The target is CadC, a transcriptional regulator from Shigella flexneri, and the chain shown may be just one domain of it. The site centres on an exposed strand and its neighbouring loops, which a 72-residue minibinder meets mainly with its own strand and second helix.

Target sequence: MERRCFFIINDAIIFDPNKCSLSNVNTQDEINLPATAGCILAVLLESNGGAVDRNSIIDSVLERFSFDLSNNTLNQYISLLRKSFKNIGVEENVILTIPKVGFYISENITR

Starting binder sequence: QSFIERFLSPENKDEYLIAFVLIQQGKGSSKVRMYTEEDAKRAIKRFAEEHGLTSEESFRRKIEEIRRALAQ

Every structure here is predicted, and every binding outcome is computed from those structures, not measured. Each variant makes one swap in the binder and is compared with the parent, the best design so far.

## Methionine at 33

Consider R33->M. On the binder's strand, R33 forms a backbone hydrogen bond with target I8. Does the swap raise, lower or preserve binding?

It lowers predicted binding sharply, and the parent stays. M33 keeps the backbone bond, so the contacts do not explain the drop. The lost positive charge may matter.

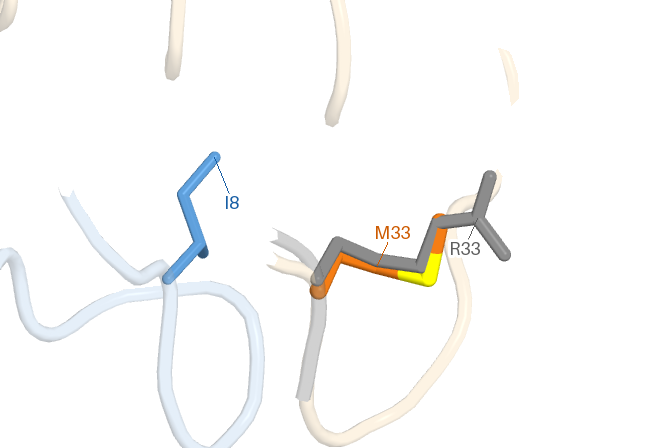
R33->M beside target I8, with the old side chain gray, the new one orange and the target's residues blue. Throughout, dashed lines are the polar contacts of just the one model drawn; the text counts only contacts that most of the models share.

## Tyrosine at 20

F20, in the binder's second helix, rests against target F6 and I8. Is the F20->Y variant predicted to bind more strongly?

No, it appears to bind far more weakly. Y20 leaves F6 and I8 for target V25, touching it and hydrogen bonding to its backbone. That bond probably cannot repay the loss of hydrophobic contact with the strand.

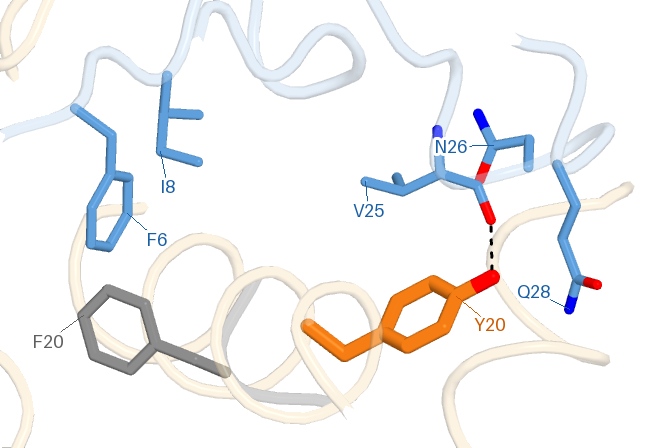
F20->Y with target F6, I8 and V25.

## Isoleucine at 35

Binder strand residue Y35 pairs its backbone with target F6 and lies against F6 and I8. How does Y35->I alter the interaction?

The predicted interaction is essentially unaltered, so the swap is not kept. I35 loses I8 but retains the pairing and contact with F6, which suggests the aromatic ring is dispensable.

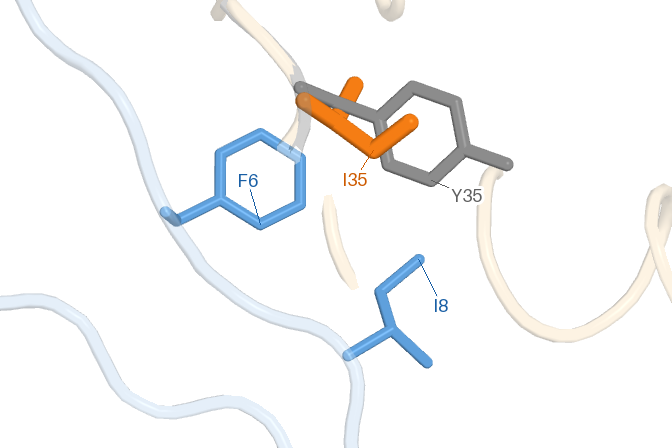
Y35->I with target F6 and I8.

## Glutamate at 18

Take I18->E, in the second helix, where isoleucine touches target V25. Does binding rise, fall or hold?

It falls steeply in the prediction. E18 still touches V25 and adds a hydrogen bond to target Q28, while binder V32 and E37 gain contacts too. Placing a charge against a hydrophobic side chain likely costs more than these additions return.

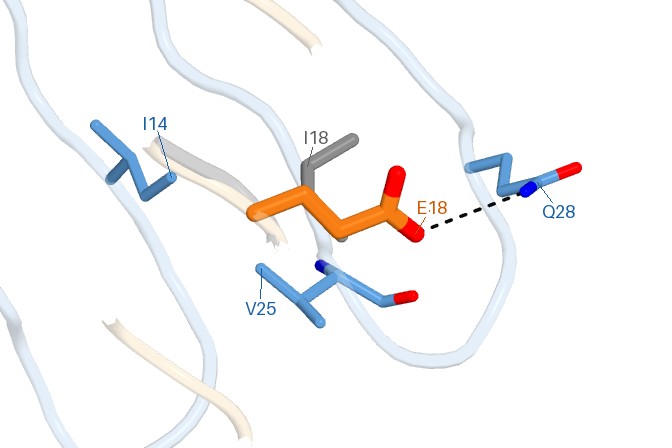
I18->E with target I14, V25 and Q28.

## Tryptophan at 32

V32, on the binder's strand, contacts target L45, I109 and T110. Is V32->W expected to bind more tightly?

No, it appears comparable, and valine stays. W32 keeps L45 and trades the others for target F7, I9, N48 and I105, while binder K31 loses target R111. There seems to be room for a large ring, but no net reward.

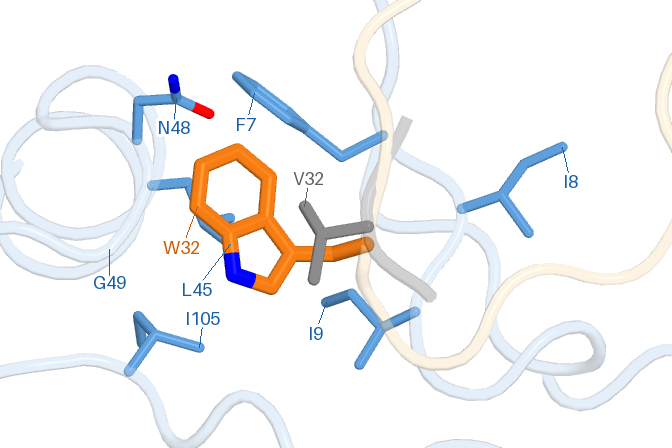
V32->W with target F7, I9, L45, N48 and I105.

## Arginine at 31

In the loop before the binder's strand, K31 makes a backbone hydrogen bond with target N10 and touches I109 and R111. What does K31->R do to the interaction?

The predicted interaction is enhanced, and this variant becomes the parent. R31 keeps the backbone bond, adds hydrogen bonds to target N10 and the backbones of N93 and S106, and forms a salt bridge with E92. It also lies along V94, E107 and I109. Arginine's broad, flat tip probably fills this space between loops better than lysine's small amine.

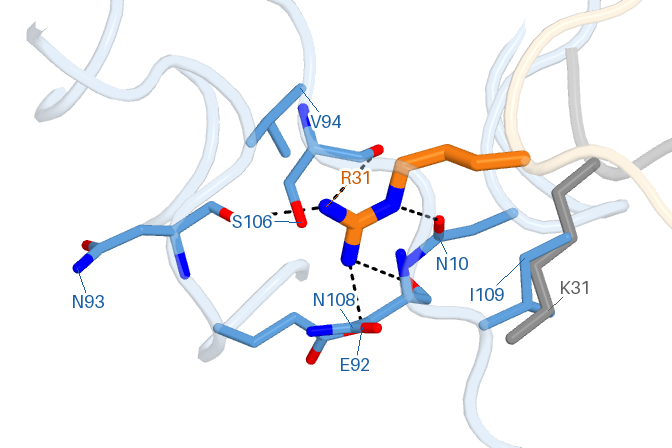
K31->R with target N10, E92, N93, V94, S106 and I109.

## Lysine at 25

Consider Q25->K. In the current parent, this binder loop residue has no lasting contact with the target. Is binding raised, lowered or preserved?

It is predicted to be preserved, and the swap is left behind. K25 touches target D11, as does the backbone of binder G26 through a hydrogen bond, but no salt bridge appears. Nearby opposite charges need not pair.

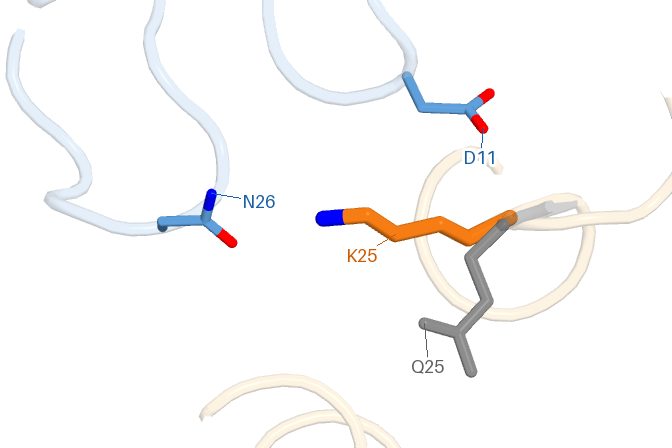
Q25->K with target D11 and N26.

## Methionine at 21

V21, in the second helix, sits among target I8, I14 and V25. Is V21->M predicted to bind more strongly?

No, it appears to bind more weakly. The binder settles in a different position, M21 finds no stable partner, and the salt bridges from binder K13 and D14 to target D16 and K19 disappear. Methionine is probably too long for the space.

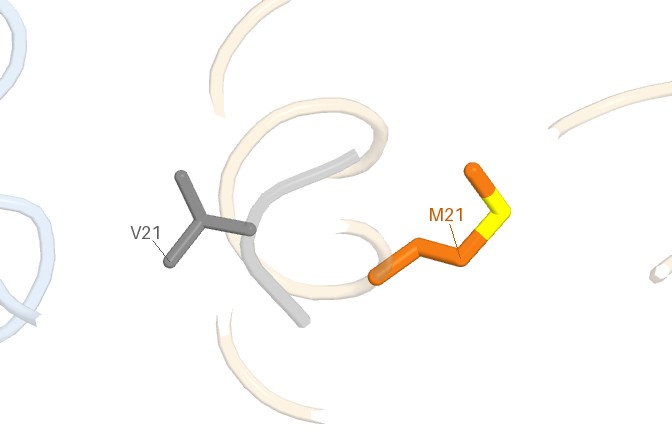
V21->M, with the old binder overlaid on the new pose and no target residue near enough to draw.

## Phenylalanine at 21

How does V21->F, replacing the same valine among target I8, I14 and V25, alter the interaction?

The modelled interaction is diminished. F21 keeps I8 and V25 and reaches target D11 and A12, but loses I14. Two larger hydrophobic residues have now fared worse, suggesting a limit on size.

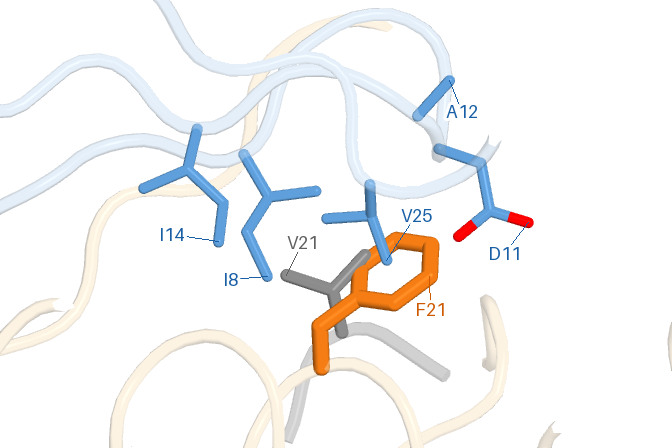
V21->F with target I8, D11, A12, I14 and V25.

## Glycine at 31

Now take R31->G, which removes the side chain that bonds with target N10, E92, N93 and S106. Does binding rise, fall or hold?

Predicted binding falls a long way. G31 makes only backbone bonds, to target N10 and I109. The binder moves, losing its salt bridges to target D16 and K19 and the contact between its L17 and target F6. A substantial side chain at 31 seems to hold the whole interface in place.

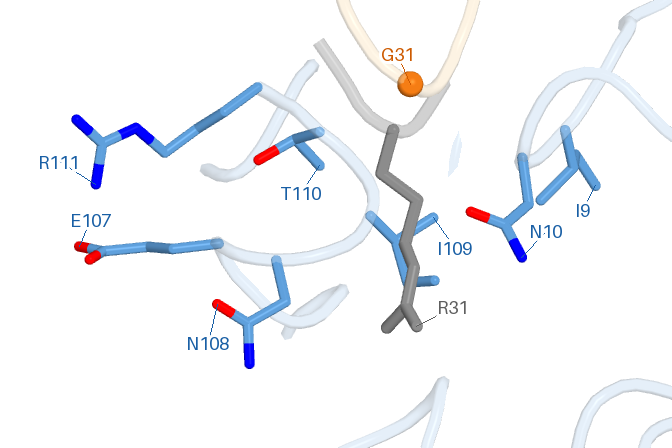
R31->G with target N10, E107 and I109.

## Leucine at 36

T36, at the end of the binder's strand, touches target R3. Should T36->L bind more strongly?

No, the prediction is comparable, and the parent stands. L36 touches the same R3, and added hydrophobic bulk apparently has little to offer beside that charged residue.

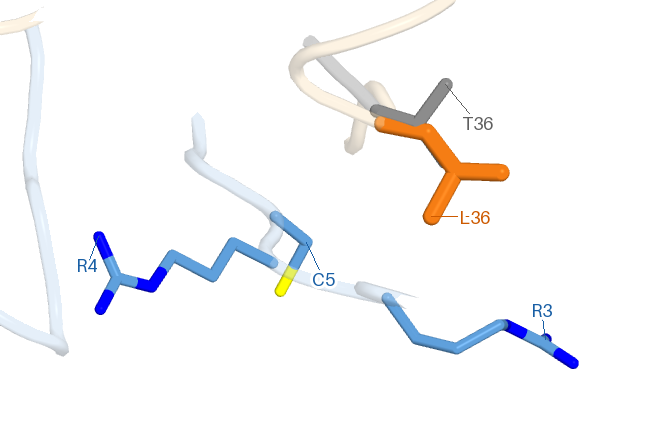
T36->L with target R3, R4 and C5.

## Tryptophan at 37

E37, in the binder's third helix, rests against target R4 and shares a backbone hydrogen bond with it. What effect does E37->W have?

It leaves the predicted interaction about the same and is not adopted. W37 keeps the bond and spreads over target R3, C5, F6 and D16, while binder T36 loses R3. The backbone link may count for more than the side chain.

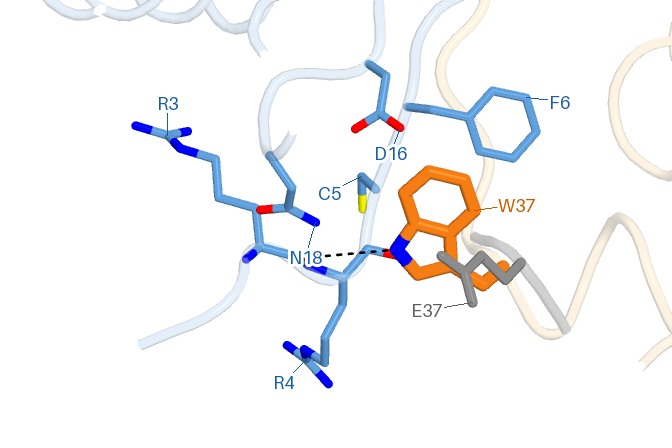
E37->W with target R3, R4, C5, F6 and D16.

## Aspartate at 33

Consider R33->D. In this parent, R33 has a salt bridge with target D11 as well as its backbone bond to I8. Does the swap raise, lower or preserve binding?

It greatly lowers predicted binding. The backbone bond survives, but the bridge goes, as does the one between binder R31 and target E92. Since neutral methionine also fared badly, losing arginine is a likelier common cause than repulsion from D11 alone.

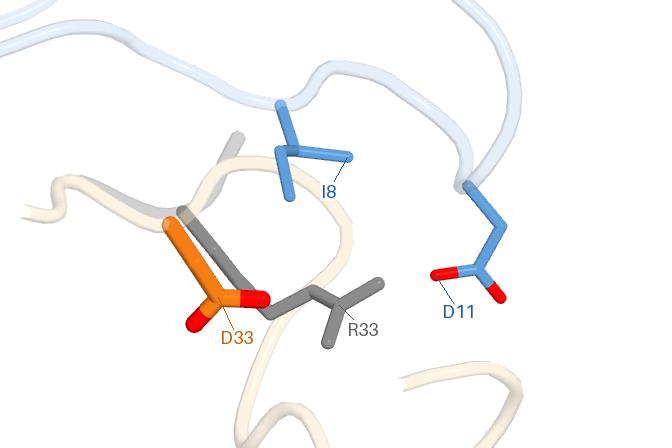
R33->D with target I8 and D11.

## Leucine at 20

Is F20->L, replacing the ring that covers target F6 and I8, predicted to bind more strongly?

No, it appears weaker. L20 touches only target V25, and the binder repositions, giving up its original salt bridges to target D16 and K19. Like tyrosine, leucine abandons F6 and I8, so phenylalanine's particular shape and lack of polarity both seem to matter.

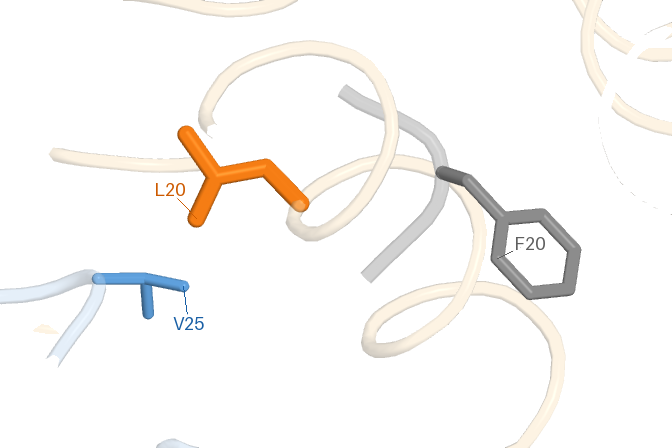
F20->L with target V25, the old binder overlaid on the new pose.

## Valine at 67

R67, in the binder's fourth helix, hydrogen bonds to the backbone of target V25. How does R67->V change the interaction?

The computed interaction hardly changes, and arginine stays. V67 makes no persistent contact, so this peripheral bond probably contributes little, perhaps because water can replace it.

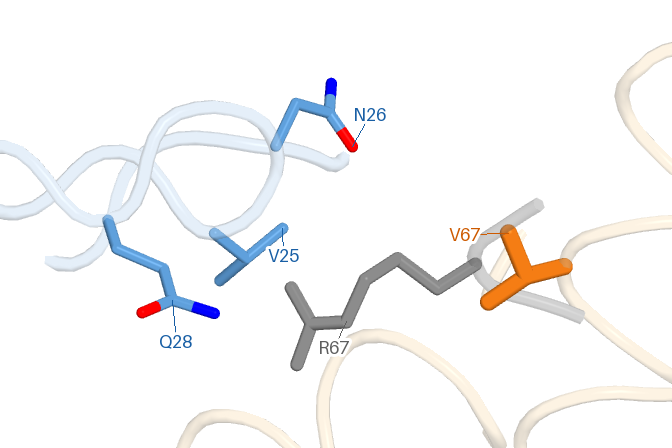
R67->V with target V25, N26 and Q28.

## Phenylalanine at 31

Take R31->F, at the arginine that bridges to target E92 and bonds with N10, N93 and S106. Does binding rise, fall or hold?

It holds in the prediction, and R31 remains. F31 keeps only the backbone bond to target N10, but nestles against I9, V94 and the stretch from I105 to I109. Broad contact apparently substitutes for polar bonds. Set beside lysine and glycine, this suggests that a large, flat group matters more than charge.

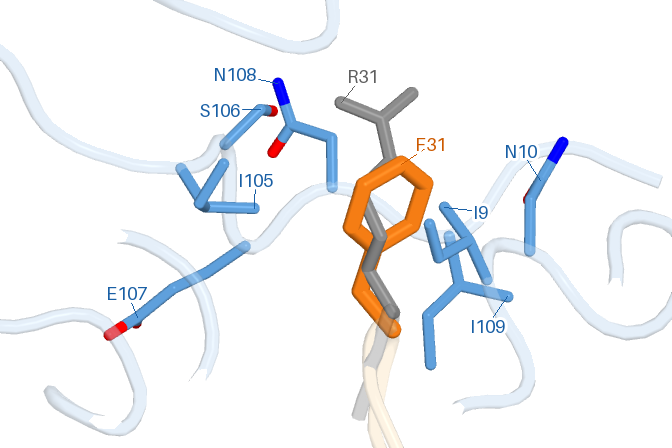
R31->F with target I9, N10 and I105 through I109.

## Threonine at 21

Back at the valine among target I8, I14 and V25, is V21->T predicted to bind more strongly?

Yes, it appears to, and it becomes the parent, carrying R31 with it. T21 keeps those partners and adds target A12. Nearby, binder L22 meets target V25, and binder Q25 and G26 engage target D11. Threonine has valine's compact, branched shape and may let this region sit closer. Its hydroxyl shows no hydrogen bond to the target, so the exact cause is uncertain.

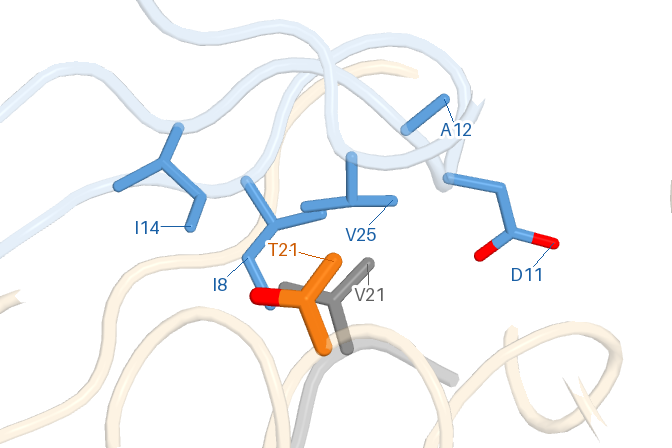
V21->T with target I8, D11, A12, I14 and V25.

## Aspartate at 17

L17, in the second helix, leans on target F6. What does L17->D do to the interaction?

The predicted interaction is greatly diminished. D17 leaves F6 and only grazes target I14. Binder K13 loses its bridge to target D16, and binder E37 its backbone bond to target R4. A short, charged side chain probably cannot cover this hydrophobic surface.

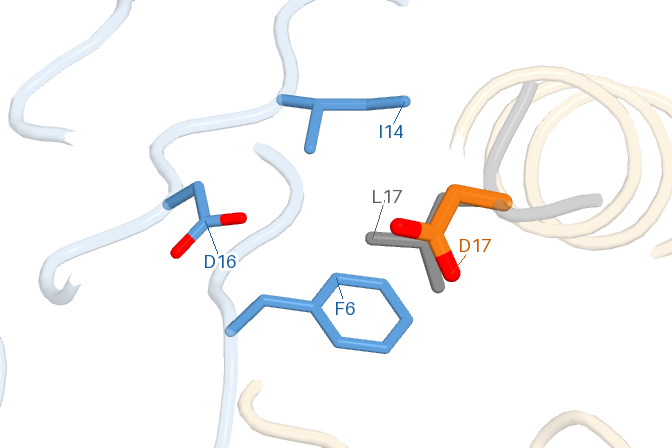
L17->D with target F6, I14 and D16.

## Leucine at 71

Consider A71->L, in the binder's fourth helix, where alanine has no regular contact with the target. Is binding raised, lowered or preserved?

Predicted binding is preserved, and the swap is not kept. L71 finds no steady partner either, which likely explains the lack of effect.

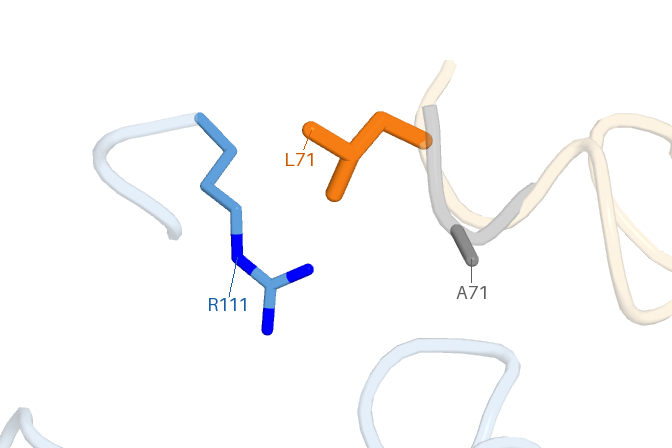
A71->L with target R111, the old binder overlaid on the new pose.

## What the predictions favor

The best design overall is K31->R + V21->T. It is predicted to bind far better than the start, with a confidently modelled interface.

Final binder sequence: QSFIERFLSPENKDEYLIAFTLIQQGKGSSRVRMYTEEDAKRAIKRFAEEHGLTSEESFRRKIEEIRRALAQ

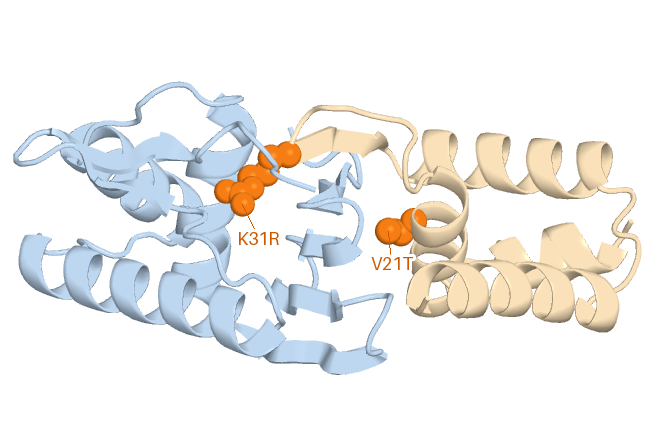
The final complex, with the target pale blue, the binder pale orange and the side chains that differ from the start as orange spheres.

What, then, does this target want? The predictions favor a binder strand and adjoining residues whose backbone pairs with target R4, F6, I8 and N10, beside a helix that covers the hydrophobic patch of target F6, I8, I14 and V25. On that helix, they favor nonpolar side chains at 17 and 18, phenylalanine at 20 and a small, branched residue at 21, with threonine the best tried. Binder position 31 needs a large, flat side chain, arginine or phenylalanine, among the target loops around N10, V94 and I109. Position 33 does best with arginine, within reach of target D11.

The changes to avoid are acidic residues at binder positions 17, 18 and 33, methionine at 33, tyrosine or leucine at 20, bulk at 21 and glycine at 31. Positions 25, 32, 35, 36, 37, 67 and 71 each tolerate the one swap tried, without predicted gain. Extra contacts alone do not promise better predicted binding, and fit at the central positions appears to count for most.